# A nanobody against ribosomal protein bL21

The target is bL21, a protein of the large ribosomal subunit, from a Candidatus Kuenenbacteria bacterium. The binder is a 120-residue nanobody.

Target sequence: MSKIAVVRTGGKQYVVKEKDTIKAEKLNLNVGDKLDLEVLMLGEEDGSKVEVGQPVLSTKSKAKVVEQGRAKKIRVVHYKNKTRQHKVYGHRQPFTKLEIESLG

Starting design: QVQLVETGGGLVQAGGSLRLSCAASGNIDNLALMGWFRQAPGKQRELVAAIFSDGALLYADSVKGRFTISRDNTKGSVYLQMNSLKPEDTAVYYCAAVVRDPGGRNRIYWGRGTQVTVSS

Residues are numbered sequentially along each chain, without an antibody numbering scheme. All structures are predicted and every effect comes from comparing those models, so nothing here is measured.

The starting design sits across several target strands and an adjoining loop. In CDR2, F52 lies against target V6, L40, M41 and V52, L58 covers target V6 and Q13 to V15, and D54 forms a salt bridge with target R8. CDR3 follows the target loop from V50 to Q54, with A32 of CDR1 also meeting target V52. Framework residues F37, Q44, R45 and W110 engage target E45 to G47. Each variant is built on the working design, the best so far, and compared with it.

## CDR2 and the target strands

The first variant combines D29S, D54Y and I108T. D29 has no lasting target contact, D54 pairs with target R8, and I108 only brushes target G47 and V50. The variant is predicted to bind more tightly and becomes the working design. Y54 gives up the salt bridge and rests on target P55, while S29 and T108 stay peripheral. Binder Q44 gains contact with target D46, and L58 loses target Q13 and Y14. An aromatic ring against proline is a plausible source of the gain, though the substitutions are not tested separately.

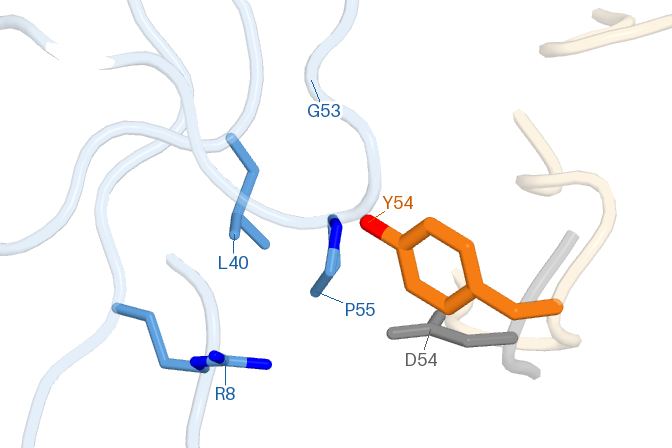
D54Y near target R8, L40, G53 and P55, with the old side chain gray, the new one orange and target residues blue. The close-ups each come from a single predicted structure, whose polar contacts are dashed; the discussion ignores those that don't recur across predictions.

Next come L57P, L58P and N106M. L57 grazes target Q13, L58 lies on target V6 and V15, and N106 touches target E51 and hydrogen-bonds to the backbone of target V52. The modelled interaction gets weaker. P58 reaches target V6 and Q13 to V15, and binder L47 meets target I4, but P57 makes no lasting contact and M106 touches target V52 without the hydrogen bond. That loss may matter, as may the strain of consecutive prolines in a strand.

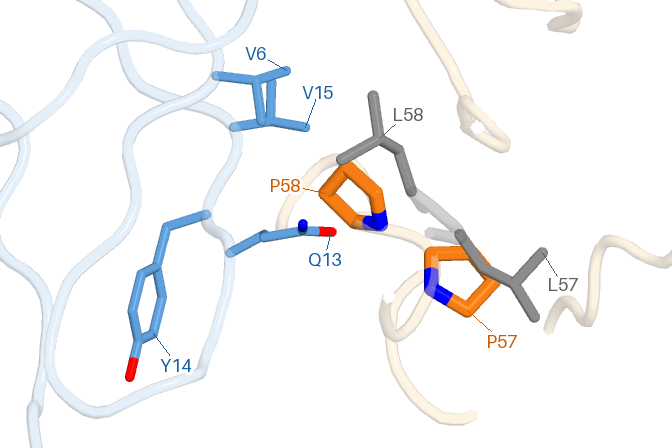
L58P and L57P beside target V6, Q13, Y14 and V15.

## CDR3 and the loop around target V52

R100G alone removes a side chain from a residue that lies along target Q54 and hydrogen-bonds to the backbone of target G53. Predicted binding is much weaker. G100 has no stable contact with the target. Arginine's reach and hydrogen-bond donors probably help secure this loop, and glycine may also loosen CDR3.

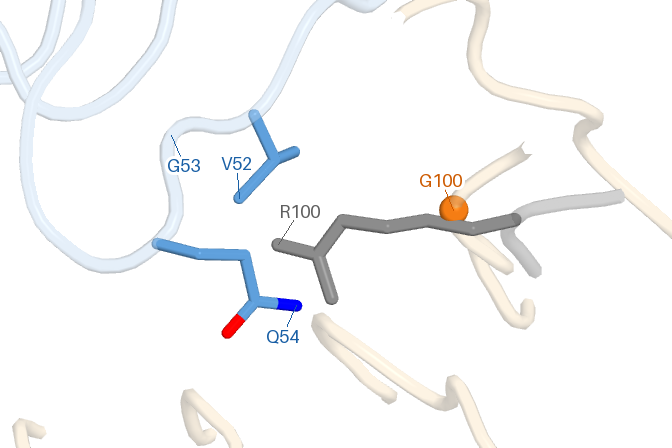
R100G beside target V52, G53 and Q54.

F52M, V98M and N106Y all change binder residues next to target V52. F52 also touches target V6, L40 and M41, V98 rests on the valine, and N106 bonds to its backbone beside target E51. This variant scores far below the working design. It has no reliable placement on the target, so its contacts cannot be read. Replacing a rigid ring and a compact valine with flexible methionines may spoil the fit.

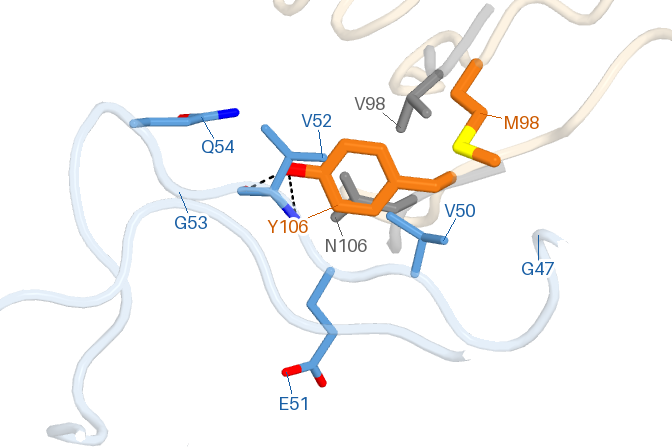
N106Y and V98M with target G47 and V50 to Q54.

In A32N, L57T and N106D, the outgoing A32 sits against target V52, L57 skims target Q13, and N106 meets target E51 and the V52 backbone. The variant is predicted to bind more weakly. N32 only brushes target V52 and Q54, T57 stays marginal, and D106 keeps the backbone bond without packing against target E51. Binder Q44 loses target D46. A polar amide may suit the target valine less well than alanine does, but its share is uncertain.

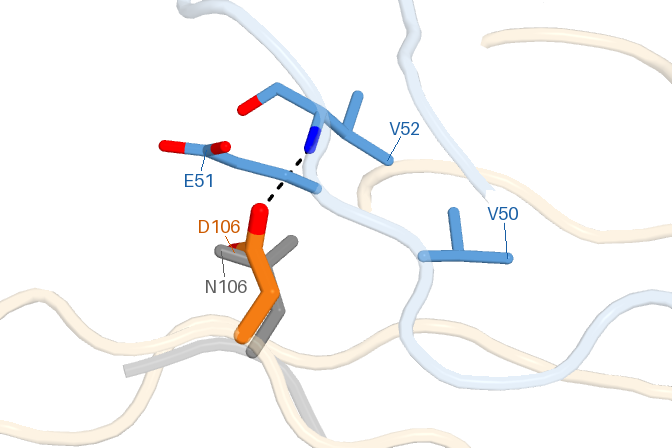
N106D beside target V50, E51 and V52.

## The hydrophobic patch at target L40 and M41

F52I, Y54F and V98Y replace the ring on target V6, L40, M41 and V52, the tyrosine on target P55, and the valine on target V52. Predicted binding is weaker. I52 barely reaches target V52 and leaves the rest of the patch. F54 touches target L40 and P55, Y98 meets target V50 and bonds to the target G47 backbone, and binder L33 reaches target M41. N106 loses its backbone bond. The added contacts apparently cannot make up for these losses.

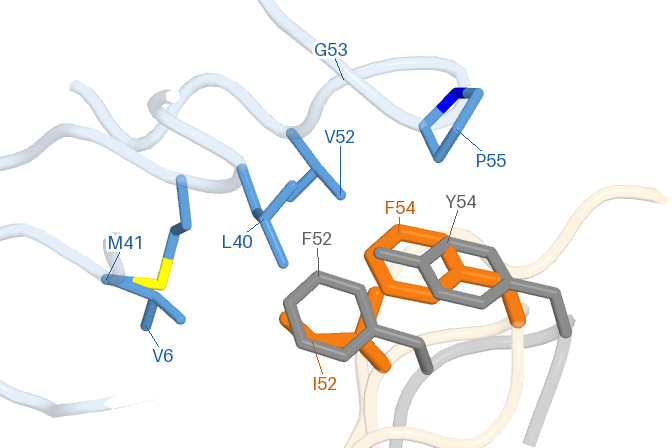
F52I and Y54F with target V6, L40, M41, V52, G53 and P55.

L33W enlarges a CDR1 side chain that rests on target V52. The modelled interaction gets weaker, although W33 touches both target M41 and V52. The contacts do not explain this, but the indole may be too bulky for the space.

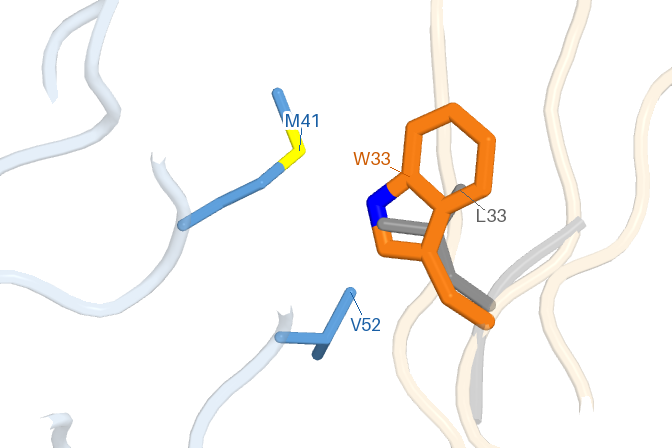
L33W beside target M41 and V52.

Another variant carries F52A, Y54N and N106Y, at the residues on the hydrophobic patch, on target P55, and on target E51 and V52, respectively. It is predicted to bind far more weakly. The binder shifts, A52 scarcely touches target V52, and binder Q44 and R45 lose target D46. N54 bonds to the backbone of target L40, G53 and P55, while Y106 lies along target V50 to V52 and keeps the backbone bond. Extra hydrogen bonds seem a poor substitute for covering the nonpolar surface.

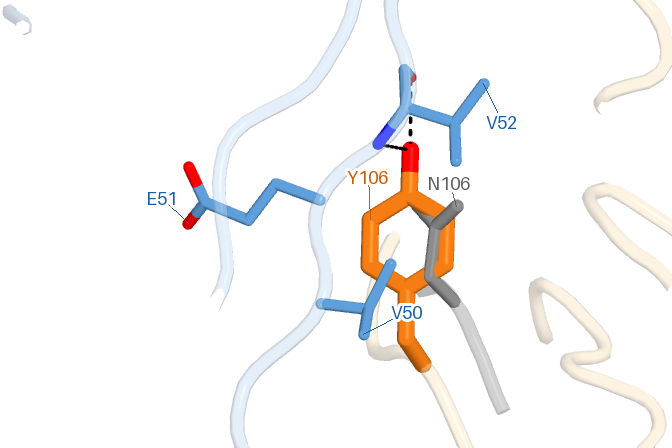
N106Y beside target V50, E51 and V52.

F52T, L58M and R100S alter the ring on the patch, the leucine on target V6 and V15, and the arginine at target G53 and Q54. Predicted binding is far weaker, and no trustworthy complex emerges. Shortening R100 is suspect given the glycine result, and threonine probably covers little of the patch.

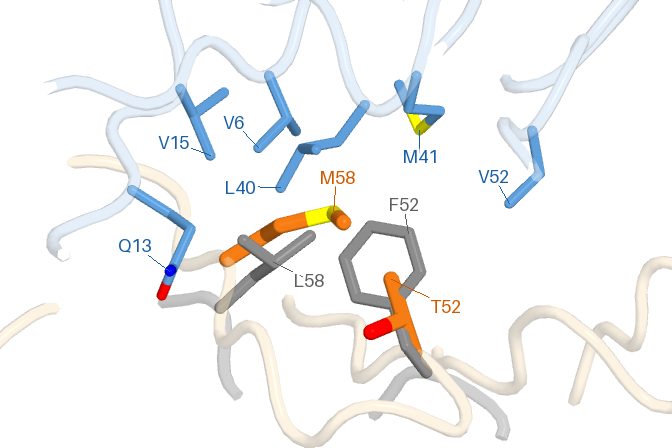
L58M and F52T with target V6, Q13, V15, L40, M41 and V52.

L33P, Y54W and N106D act on residues touching target V52, target P55, and target E51 and V52, respectively. The variant scores far below the working design, with its position on the target unresolved. Proline could distort the end of CDR1, or tryptophan could crowd CDR2, but the causes cannot be separated.

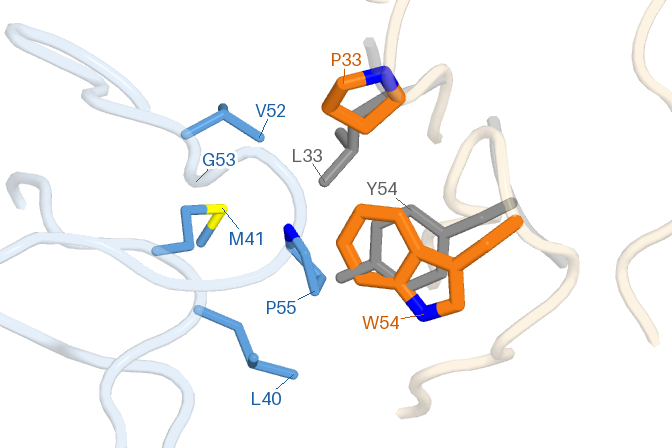
Y54W and L33P with target L40, M41, V52, G53 and P55.

## Target Q13 and the two sides of target V52

A56V lengthens a CDR2 side chain that only grazes target Q13. The modelled interaction gets stronger, and V56 joins the working design. It now packs against target Q13, so the added methyl groups probably fill a small gap along the glutamine side chain.

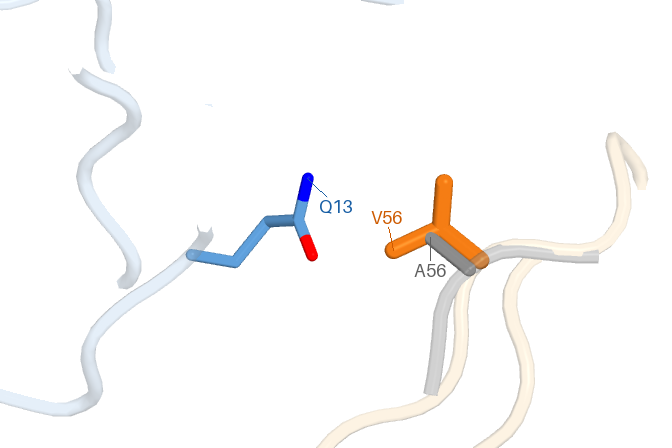
A56V beside target Q13.

A32W, F52I and T108L follow. A32 touches target V52, F52 here touches target L40, M41 and V52, and T108 brushes target G47 and V50. Predicted binding is much weaker, and the model finds no dependable binding position. Tryptophan may not fit where alanine sat, and isoleucine covered the patch poorly in the earlier variant.

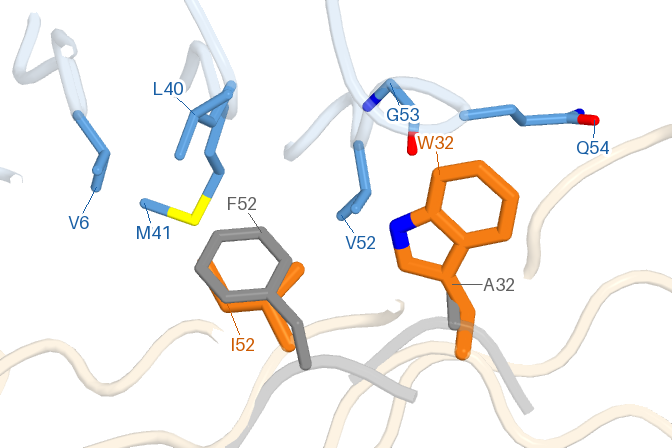
F52I and A32W, laid onto the earlier design's pose, with target V6, L40, M41, V52, G53 and Q54.

The next substitutions are Y54F, L57G and N106F. In the current model Y54 both rests on target P55 and bonds to its backbone, L57 skims target Q13, and N106 bonds to the target V52 backbone. The variant scores below the working design. F54 stays on target P55 and F106 spreads over target V50 to V52, but neither retains its hydrogen bond, and G57 has no lasting contact. Binder L33 gains target M41, while Q44 and R45 lose packing against target D46. The lost polar anchors may outweigh the new nonpolar contact.

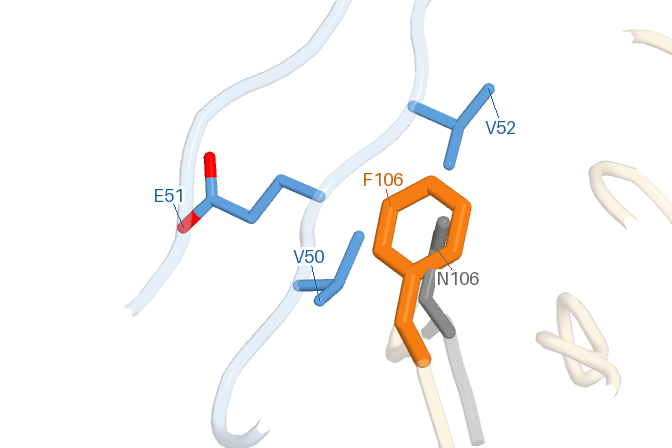
N106F beside target V50, E51 and V52.

L57E, L58A and N106D replace a leucine grazing target Q13, a leucine on target V6, and the asparagine bonded to the target V52 backbone. This variant is predicted to bind more tightly, and all three substitutions enter the working design. E57 remains marginal, A58 still touches target V6, and binder L33 gains target M41. D106 keeps the backbone bond, despite a like charge nearby at target E51. The contacts offer no clear explanation, and D106 also appears in two variants that scored lower. The smaller A58 may let CDR2 settle better.

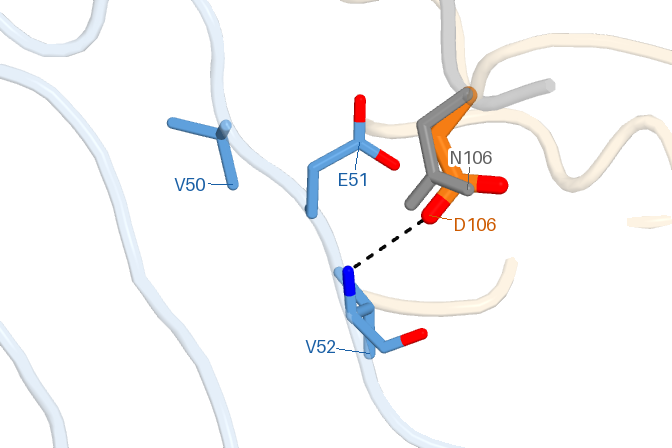
N106D with target V50, E51 and V52.

## The tip of CDR3

P102Y changes a residue with no lasting target contact. Predicted binding is about the same, and P102 stays. Y102 also finds no partner, which probably accounts for the indifference. Binder R100 loses its bond to target G53 without evident cost.

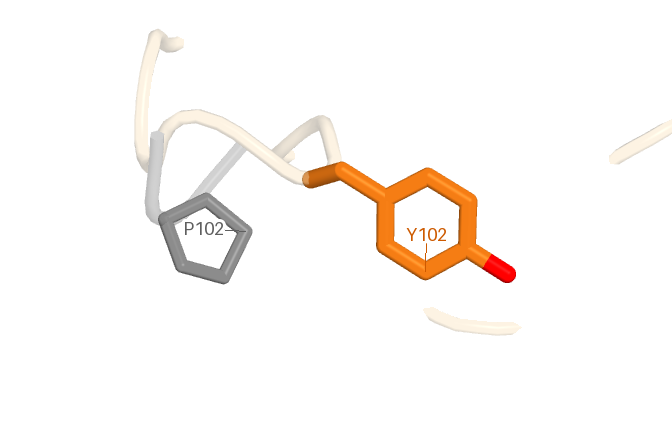
P102Y, with the old binder laid onto the new pose and no target residue close enough to draw.

R107N likewise replaces a residue that does not steadily touch the target. The variant scores about level with the working design, which keeps R107. N107 stays clear of the target too. The bond from R100 to target G53 again disappears, suggesting that this arginine's value goes beyond that bond.

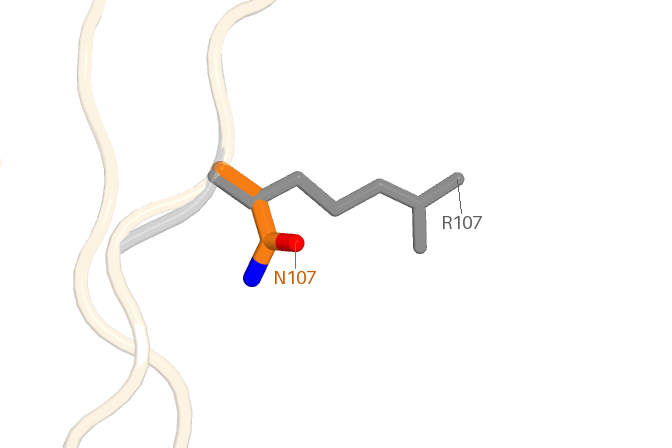
R107N, with no target residue close enough to draw.

## Between target V6 and V52

F52N, A58L and D106M change the ring on target V6, L40, M41 and V52, the alanine on target V6, and the aspartate bonded to the target V52 backbone. The modelled interaction gets far weaker, and no credible arrangement is found. A small polar residue on the hydrophobic patch is a likely cause, though it is not isolated.

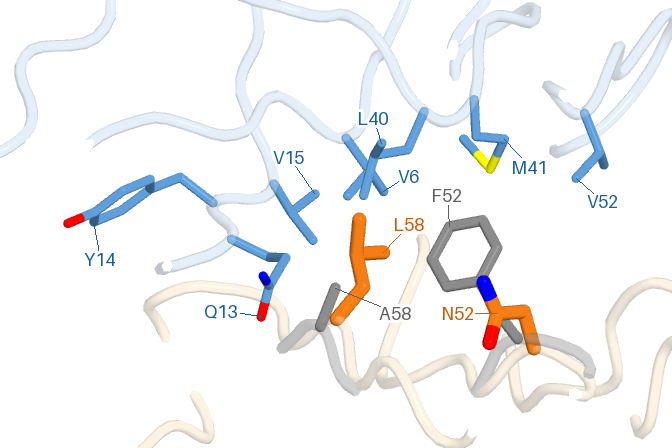
A58L and F52N, laid onto the earlier design's pose, with target V6, Q13, Y14, V15, L40, M41 and V52.

## The whole interface

The best design carries D29S, D54Y, A56V, L57E, L58A, N106D and I108T. It scores far above the starting design, and its interface is predicted with confidence.

Final design: QVQLVETGGGLVQAGGSLRLSCAASGNISNLALMGWFRQAPGKQRELVAAIFSYGVEAYADSVKGRFTISRDNTKGSVYLQMNSLKPEDTAVYYCAAVVRDPGGRDRTYWGRGTQVTVSS

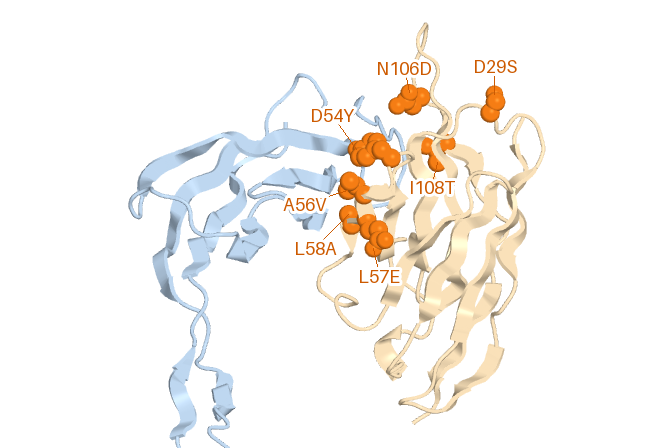
The final complex, with the target pale blue, the binder pale orange and side chains that differ from the start as orange spheres.

The predictions favor a binder that covers the nonpolar patch of target V6, L40, M41 and V52 with the ring of F52. Every variant replacing it scores lower, although each includes other substitutions. Around target V52, they favor modest nonpolar side chains at binder A32, L33 and V98. Along the same target loop, they favor the long side chain of R100 by target G53 and Q54, and a residue at binder position 106, such as asparagine or aspartate, that keeps the bond to the target V52 backbone.

In CDR2, valine at position 56 is favored against target Q13. Tyrosine at 54 on target P55 and alanine at 58 on target V6 have less direct support. The framework stays in place, with L47 on target I4 and V15, and F37, Q44, R45 and W110 around target D46 and G47. Binder positions 102 and 107 offer no gain in the substitutions tried.

The predictions argue against shrinking F52 or R100 and against tryptophan at binder position 33, and less firmly against bulk at 32 and 98 or prolines in the contacting loops. Added contacts alone do not ensure tighter predicted binding.